The target is a YhcH/YjgK/YiaL family protein from Bacteroidales. Its site combines a stretch of beta strands with loops that carry both charged and hydrophobic side chains.

Target sequence: MIVDNLANAANYYNLHPLFKKAFEFIGNLDINNVETGTTEIDGDLLKVTIAEAKLKPAGEAKLETHKKFIDIQIPVTKPEIFGWKSLSSLSQPKEGYDPVNDIGFFDDEPSTFVTIIPGEFIIFSPEDGHAPLIGEGETKKIIIKVAVV

Starting binder, a helical minibinder of 71 residues: RTYAEIRRITVMDVVFMSPEEVARLFRDMQRLLESGKLSPGEREYLIRFYRIVVVESDNEEARRWLERFEQ

Predicted complex (target, then binder):
Amino acid sequence: MIVDNLANAANYYNLHPLFKKAFEFIGNLDINNVETGTTEIDGDLLKVTIAEAKLKPAGEAKLETHKKFIDIQIPVTKPEIFGWKSLSSLSQPKEGYDPVNDIGFFDDEPSTFVTIIPGEFIIFSPEDGHAPLIGEGETKKIIIKVAVV
Amino acid sequence: RTYAEIRRITVMDVVFMSPEEVARLFRDMQRLLESGKLSPGEREYLIRFYRIVVVESDNEEARRWLERFEQ
Repeated sequence: MIVDNLANAANYYNLHPLFKKAFEFIGNLDINNVETGTTEIDGDLLKVTIAEAKLKPAGEAKLETHKKFIDIQIPVTKPEIFGWKSLSSLSQPKEGYDPVNDIGFFDDEPSTFVTIIPGEFIIFSPEDGHAPLIGEGETKKIIIKVAVV
Repeated sequence: RTYAEIRRITVMDVVFMSPEEVARLFRDMQRLLESGKLSPGEREYLIRFYRIVVVESDNEEARRWLERFEQ
């Protein structure tokens, strides 16, 4: 799990071949006027989704995992709280990993909660169980899916 | 909606659905499962996707429907 300000994004470009491309795309957005939708930046390897979502209480958020993609998540309009727990510590699967949808769910309680504000980002690798969308009201956010390869 | 149309919906799409959109998605999936017209592979996928949507939406009523359907 990596948490930082978007101003520091260049410090992370060496972690994945597509991170520079991902963060440069975000840096060129007019963030206050972006429309919702999904854009393929590099075919199936790099996709950006801009979406509106309803935030939920912590008790309703479920820990999820992905094996095929890294998540970079960026709140746009409101702070977002994320639950986190290391994959190696997850022990209560709710639904087993589905390779078609690249998702697994767990009933484990998060060991950490982190607040990410607009102007910051969070990166989840496959080793990071995460529960997104914790808070109140509605928000706009950016989700970047980066293929693990 | 048809099976083909639902098959194109991703889990990411569901995350950003309104409660009303999720309710419509459940009704469409239920109708397809009840129709008897799905191939075995289509039925297997749709049941798995239905379960994913149940967890994502925390929709207990939808979970109970599937339990009854599979009895």

Binder helix 2 lies against the target's strands around T49, A51 and I143, while helix 4 follows the target loop from K94 to F105. All structures and binding effects described here are computed, and however plausible, none has been measured. Each mutant is made from and compared with the reference, the best design so far.

## Mutant 1: M12W

Problem: Would swapping the starting design for the M12W mutant improve predicted binding?

Solution: No, it is a setback. Binder M12, on helix 2, rests against target T49, I143 and K145. With tryptophan there, the binder cannot be placed reliably. The rigid rings may fit this surface less well than a flexible methionine.

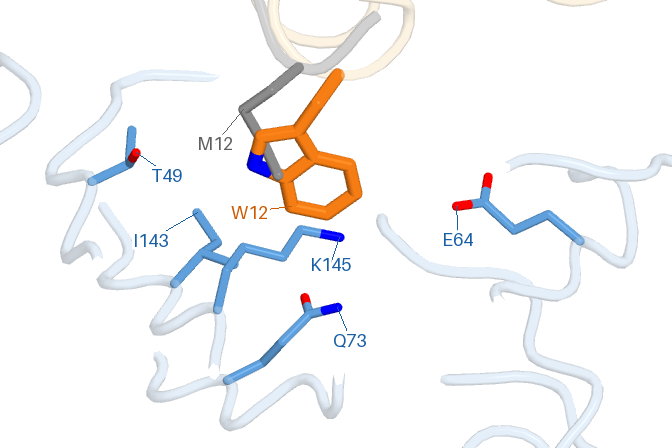
M12W near target T49, I143 and K145, with the old side chain in gray, the new one in orange and target residues in blue. Throughout, dashed lines are the polar contacts of just the one model drawn; the description keeps to bonds found in a majority of the models.

## Mutant 2: R51Q

Problem: R51Q: keep or toss, as far as binding goes?

Solution: Toss; predicted binding worsens. Binder R51, on helix 4, lies against target E95, whereas the mutant has no dependable bound position. Glutamine is shorter and neutral, so reach or positive charge may matter beside this acidic residue.

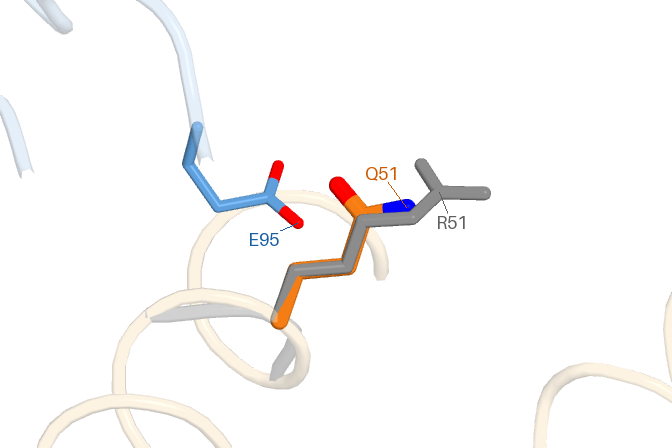
R51Q laid onto the reference pose, beside target E95.

## Mutant 3: F16V

Problem: With F16V, is binding tightened or loosened?

Solution: Seemingly neither, in the prediction, and the reference stays. Binder F16, on helix 2, covers target A51, A53, K141 and I143, while valine reaches only A51. The contacts do not explain why the smaller footprint is tolerated.

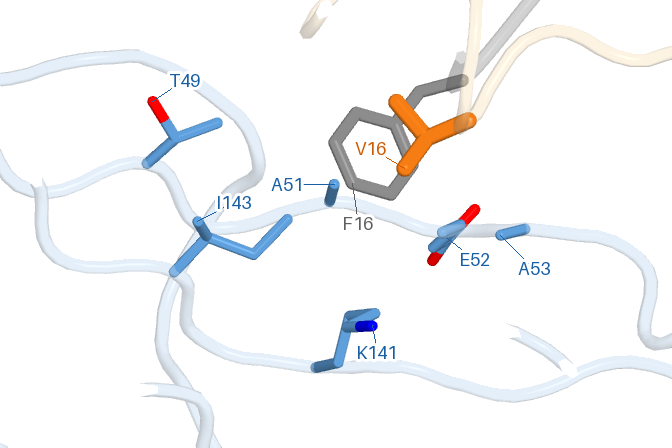
F16V with target A51, A53, K141 and I143.

## Mutant 4: I52N

Problem: Would the I52N mutant be a better binder than the reference?

Solution: No, a setback is predicted. Binder I52, on helix 4, nestles among target D98, N101, I103 and F105. Asparagine leaves the binding mode uncertain, probably because a polar amide is a poor partner for the hydrophobic I103 and F105.

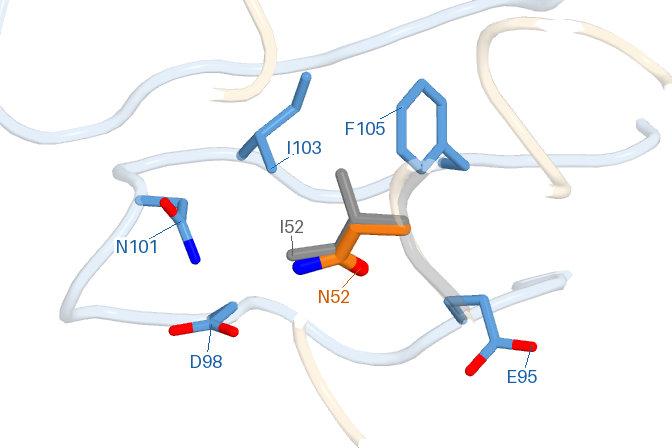
I52N laid onto the reference pose, among target D98, N101, I103 and F105.

## Mutant 5: R48K

Problem: Is R48K one to keep or to toss?

Solution: Toss; modelled binding weakens. Binder R48, on helix 4, forms a salt bridge with target D98. Lysine retains the charge, yet no trustworthy complex emerges. The pairing may depend on arginine's longer reach and broad, hydrogen-bonding guanidinium group.

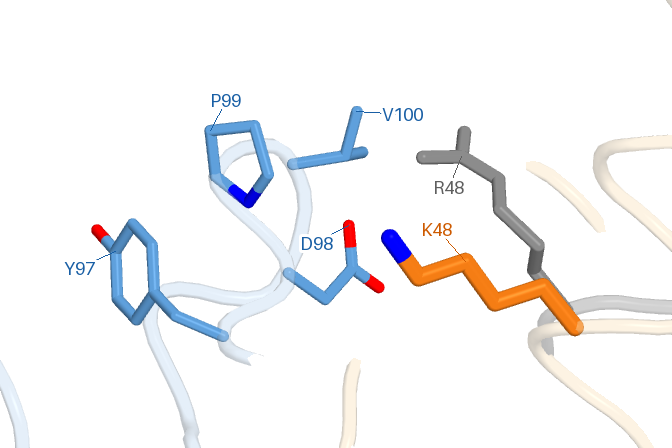
R48K near target Y97, D98, P99 and V100.

## Mutant 6: F16R

Problem: Does F16R tighten or loosen binding?

Solution: It loosens it, by the look of the prediction. The binder gives up the ring that covers target A51, A53, K141 and I143, and its placement becomes doubtful. A positive charge likely suits neither this mostly nonpolar patch nor the nearby K141.

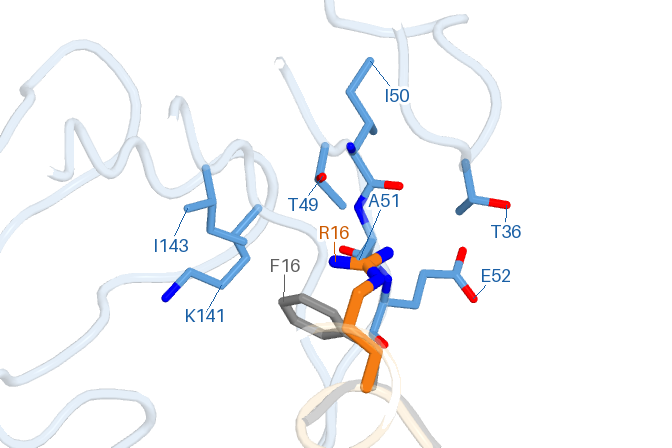
F16R laid onto the reference pose, near target A51, K141 and I143.

## Mutant 7: F49S

Problem: Would trading the reference for the F49S mutant improve binding?

Solution: No, the computed result is a step back. Binder F49, on helix 4, only grazes target N101, yet with serine the complex is poorly defined. So faint a contact does not explain the loss; the ring may help support the binder's own fold.

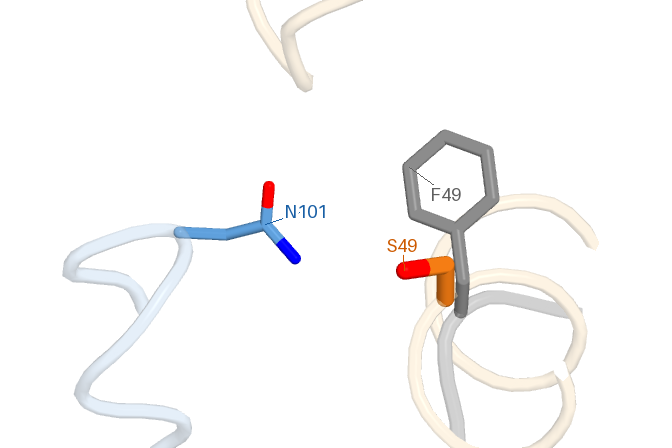
F49S beside target N101.

## Mutant 8: R7L

Problem: R7L: keep or toss?

Solution: Toss; binding is expected to worsen. Binder R7, on helix 1, just brushes target V100, and the leucine mutant finds no convincing position on the target. That marginal contact offers no clear reason for the decline.

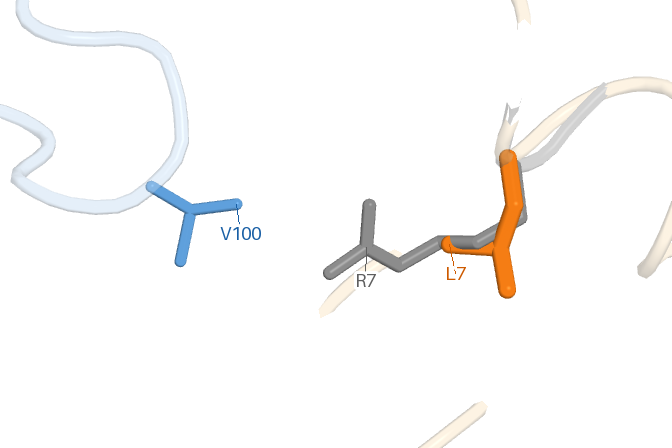
R7L beside target V100.

## Mutant 9: M12A

Problem: With M12A, is the hold on the target tighter or looser?

Solution: Looser, going by the prediction. Alanine removes most of the binder side chain that meets target T49, I143 and K145, and the bound arrangement becomes unreliable. Since tryptophan also fares worse, this spot seems to need a particular length and shape.

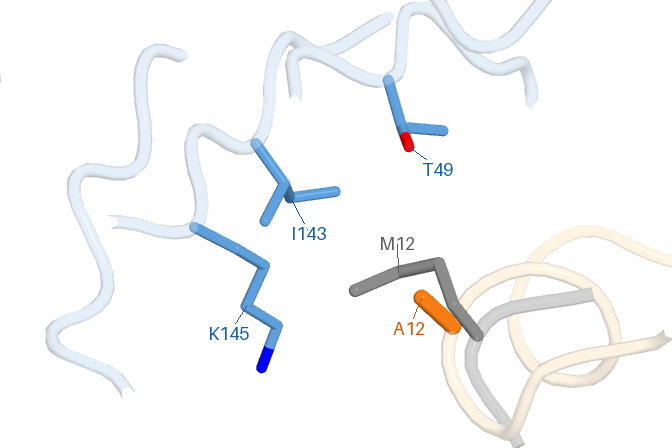
M12A with target T49, I143 and K145.

## Mutant 10: E56L

Problem: Would swapping the reference for the E56L mutant improve binding?

Solution: Yes, a large improvement is predicted. Binder E56, on helix 4, holds its negative charge close to that of target E64. Leucine instead packs against target F105, and elsewhere binder Y45 gains a hydrogen bond to target N101. Relief of repulsion and new hydrophobic contact probably both help, though this mutant cannot separate them. E56L is carried forward in the new reference.

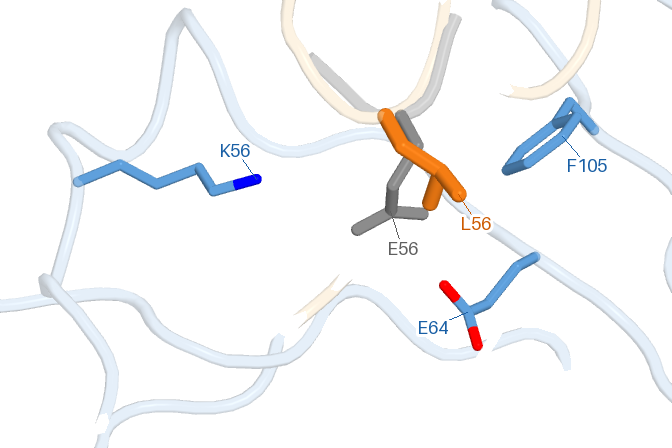
E56L with target K56, E64 and F105.

## Mutant 11: V55F

Problem: Should V55F be kept or tossed?

Solution: Tossed; predicted binding is far worse than for the E56L reference. Binder V55, on helix 4, now tucks against target K62, K94 and F105. With phenylalanine no clear binding mode remains, suggesting too little room for a ring.

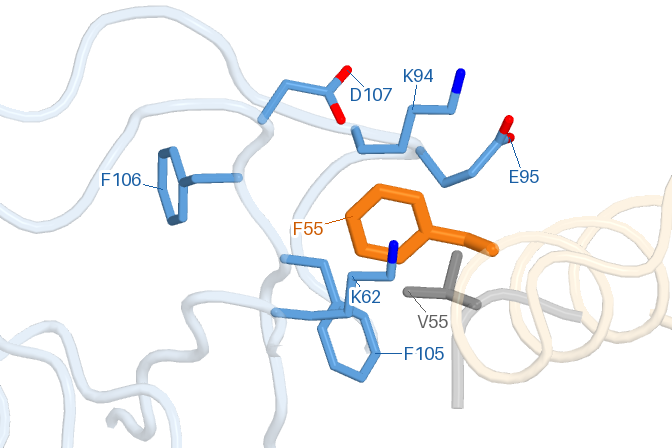
V55F among target K62, K94 and F105.

## Mutant 12: R51Y

Problem: Is binding tightened or loosened by R51Y?

Solution: Greatly loosened, as modelled. Tyrosine lies against target E95 just as binder R51 does, so the contacts alone do not explain the drop. Both tyrosine and glutamine remove a positive charge, which hints that attraction to E95 matters.

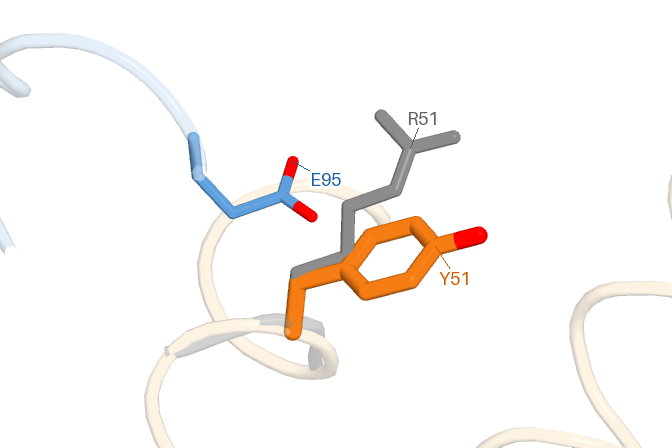
R51Y beside target E95.

## Mutant 13: V15R

Problem: Would the V15R mutant improve on the reference?

Solution: Yes, predicted binding improves. Binder V15, on helix 2, scarcely reaches target L133. Arginine packs against L133 and forms a salt bridge with target E64. Its long chain apparently supplies nonpolar contact while delivering a complementary charge. The reference now carries V15R/E56L.

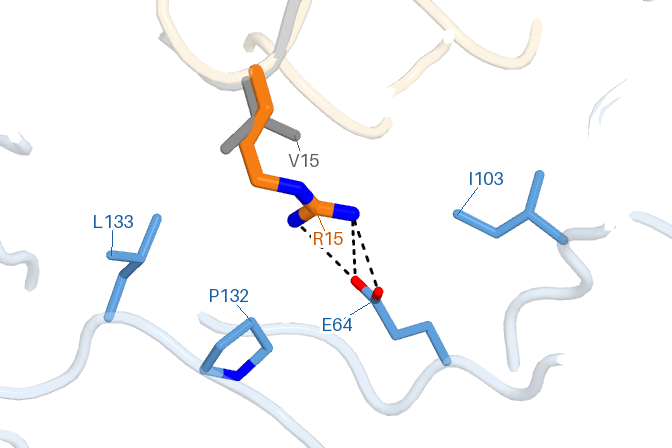
V15R with target E64, I103, P132 and L133.

## Mutant 14: R48F

Problem: R48F: keep or toss, for binding?

Solution: Toss; computed binding worsens sharply. Phenylalanine cannot reproduce the salt bridge from binder R48 to target D98, and where the mutant sits is unclear. Together with the lysine result, this suggests that both the charge and the shape of arginine count.

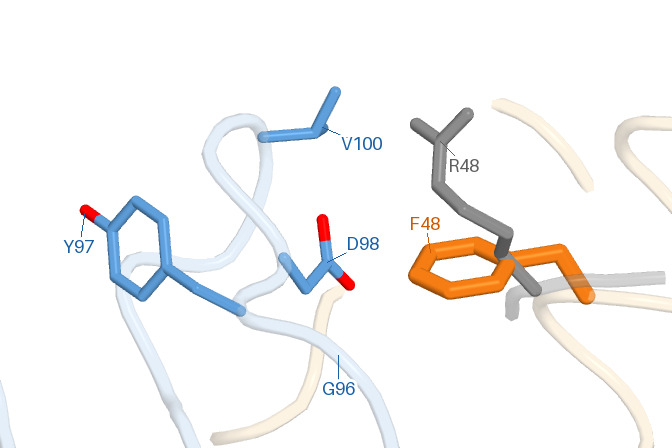
R48F near target G96, Y97, D98 and V100.

## Mutant 15: M12Y

Problem: With M12Y, does binding tighten or loosen?

Solution: It loosens greatly in the prediction. In this reference, binder M12 touches target T49 and I143. Tyrosine keeps I143 and both packs against and hydrogen-bonds to target K145, but it leaves T49, and binder V55 loses contact with target K62. The ring may shift the binder enough to outweigh the new bond.

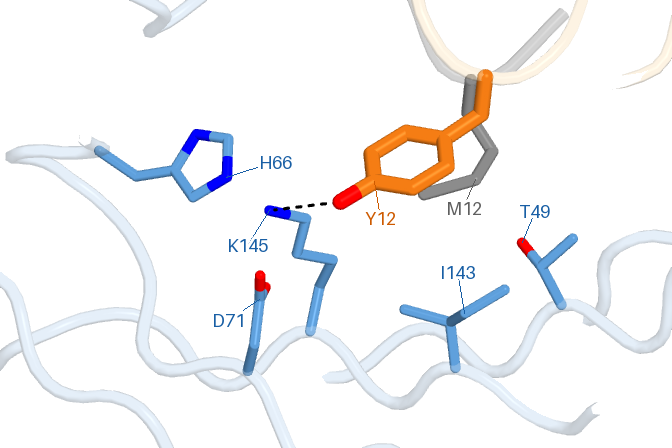
M12Y with target T49, I143 and K145.

## Mutant 16: I52R

Problem: Would replacing the reference with the I52R mutant improve binding?

Solution: No, a major setback is predicted. Like binder I52, arginine touches target D98 and F105, and it adds a salt bridge to D98 and a hydrogen bond to the backbone of target G96. However, it gives up target N101 and I103.

Elsewhere, binder V11 gains a backbone hydrogen bond to target N101, but binder M12 leaves target T49, binder Y45 loses its hydrogen bond to N101, and binder R48 loses its bridge to D98. The new arginine may compete with R48 and, like asparagine, seems a poor substitute for compact hydrophobic packing.

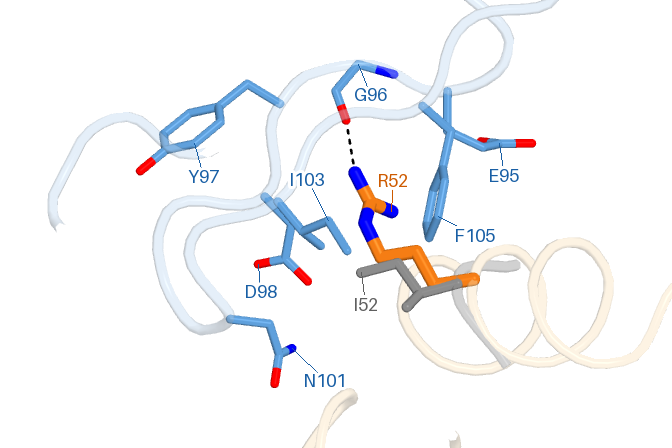
I52R among target G96, D98, N101, I103 and F105.

## Mutant 17: R7M

Problem: Keep R7M, or toss it?

Solution: Toss; predicted binding declines. Binder R7 makes glancing contact with target V100, and methionine makes no lasting contact at all, which explains little. As leucine also loses ground, the charge may help at a distance or within the binder.

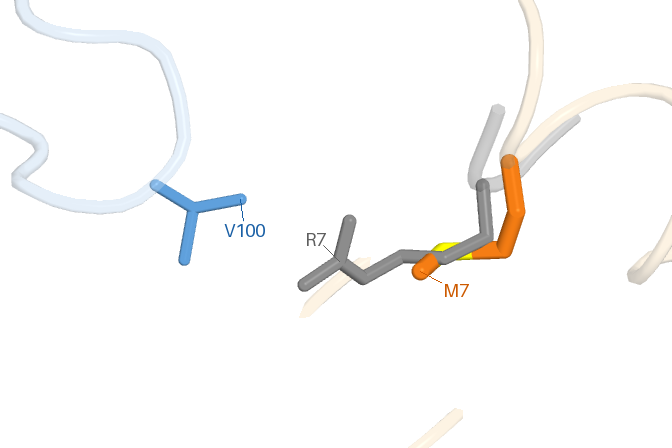
R7M beside target V100.

## Mutant 18: F16I

Problem: With F16I, is binding tightened or loosened?

Solution: Loosened, judging by the prediction. Binder F16 here covers target A51, A53 and I143. Isoleucine meets target G37 and A51 instead, and binder R15 loses its packing against target L133. Reduced coverage may contribute, but it cannot be the whole reason, since valine covers less and is tolerated in the starting design. The different reference could matter.

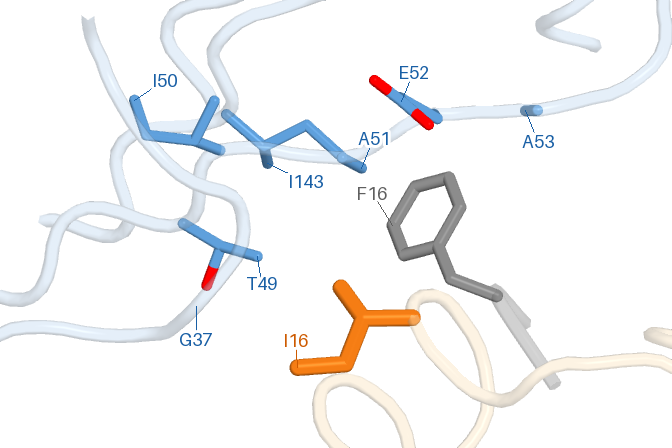
F16I with target G37, A51, A53 and I143.

## The final design

The best design overall is V15R/E56L, which is predicted to bind far better than the starting design and has a confidently modelled interface.

Final sequence: RTYAEIRRITVMDVRFMSPEEVARLFRDMQRLLESGKLSPGEREYLIRFYRIVVVLSDNEEARRWLERFEQ

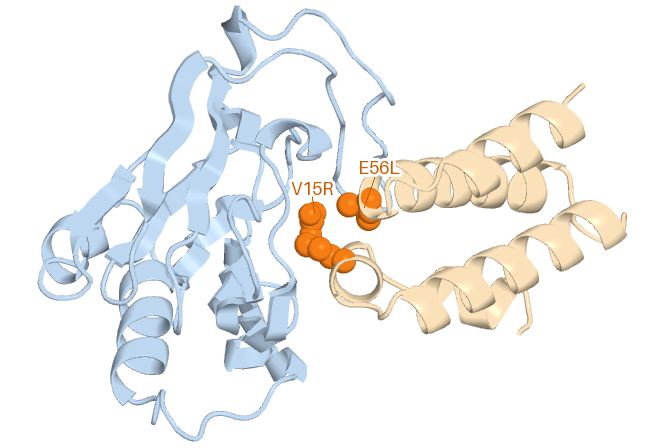
The whole final complex, with the target in pale blue, the binder in pale orange and the V15R/E56L side chains as orange spheres.

## What this target wants

The predictions favor a hydrophobic center built from binder helices 2 and 4. On helix 2, V11 meets target N101 and I103, while flexible M12 and aromatic F16 cover the strands; valine is tolerated at 16 in the starting design. On helix 4, aliphatic I52, V55 and L56 gather around target F105, and Y45 touches target V100 and hydrogen-bonds to N101.

Around that center, they favor arginines facing the target's acidic residues: binder R15 with E64, R48 with D98, and R51 with E95. Binder R7 and F49 are also best retained, despite their slight contact.

They disfavor a negative charge at binder position 56, rings at 12, 48, 51 or 55, shrinking M12 to alanine, and polar or charged replacements in the hydrophobic center. Even a new hydrogen bond or salt bridge can accompany weaker predicted binding when established contacts are lost with it.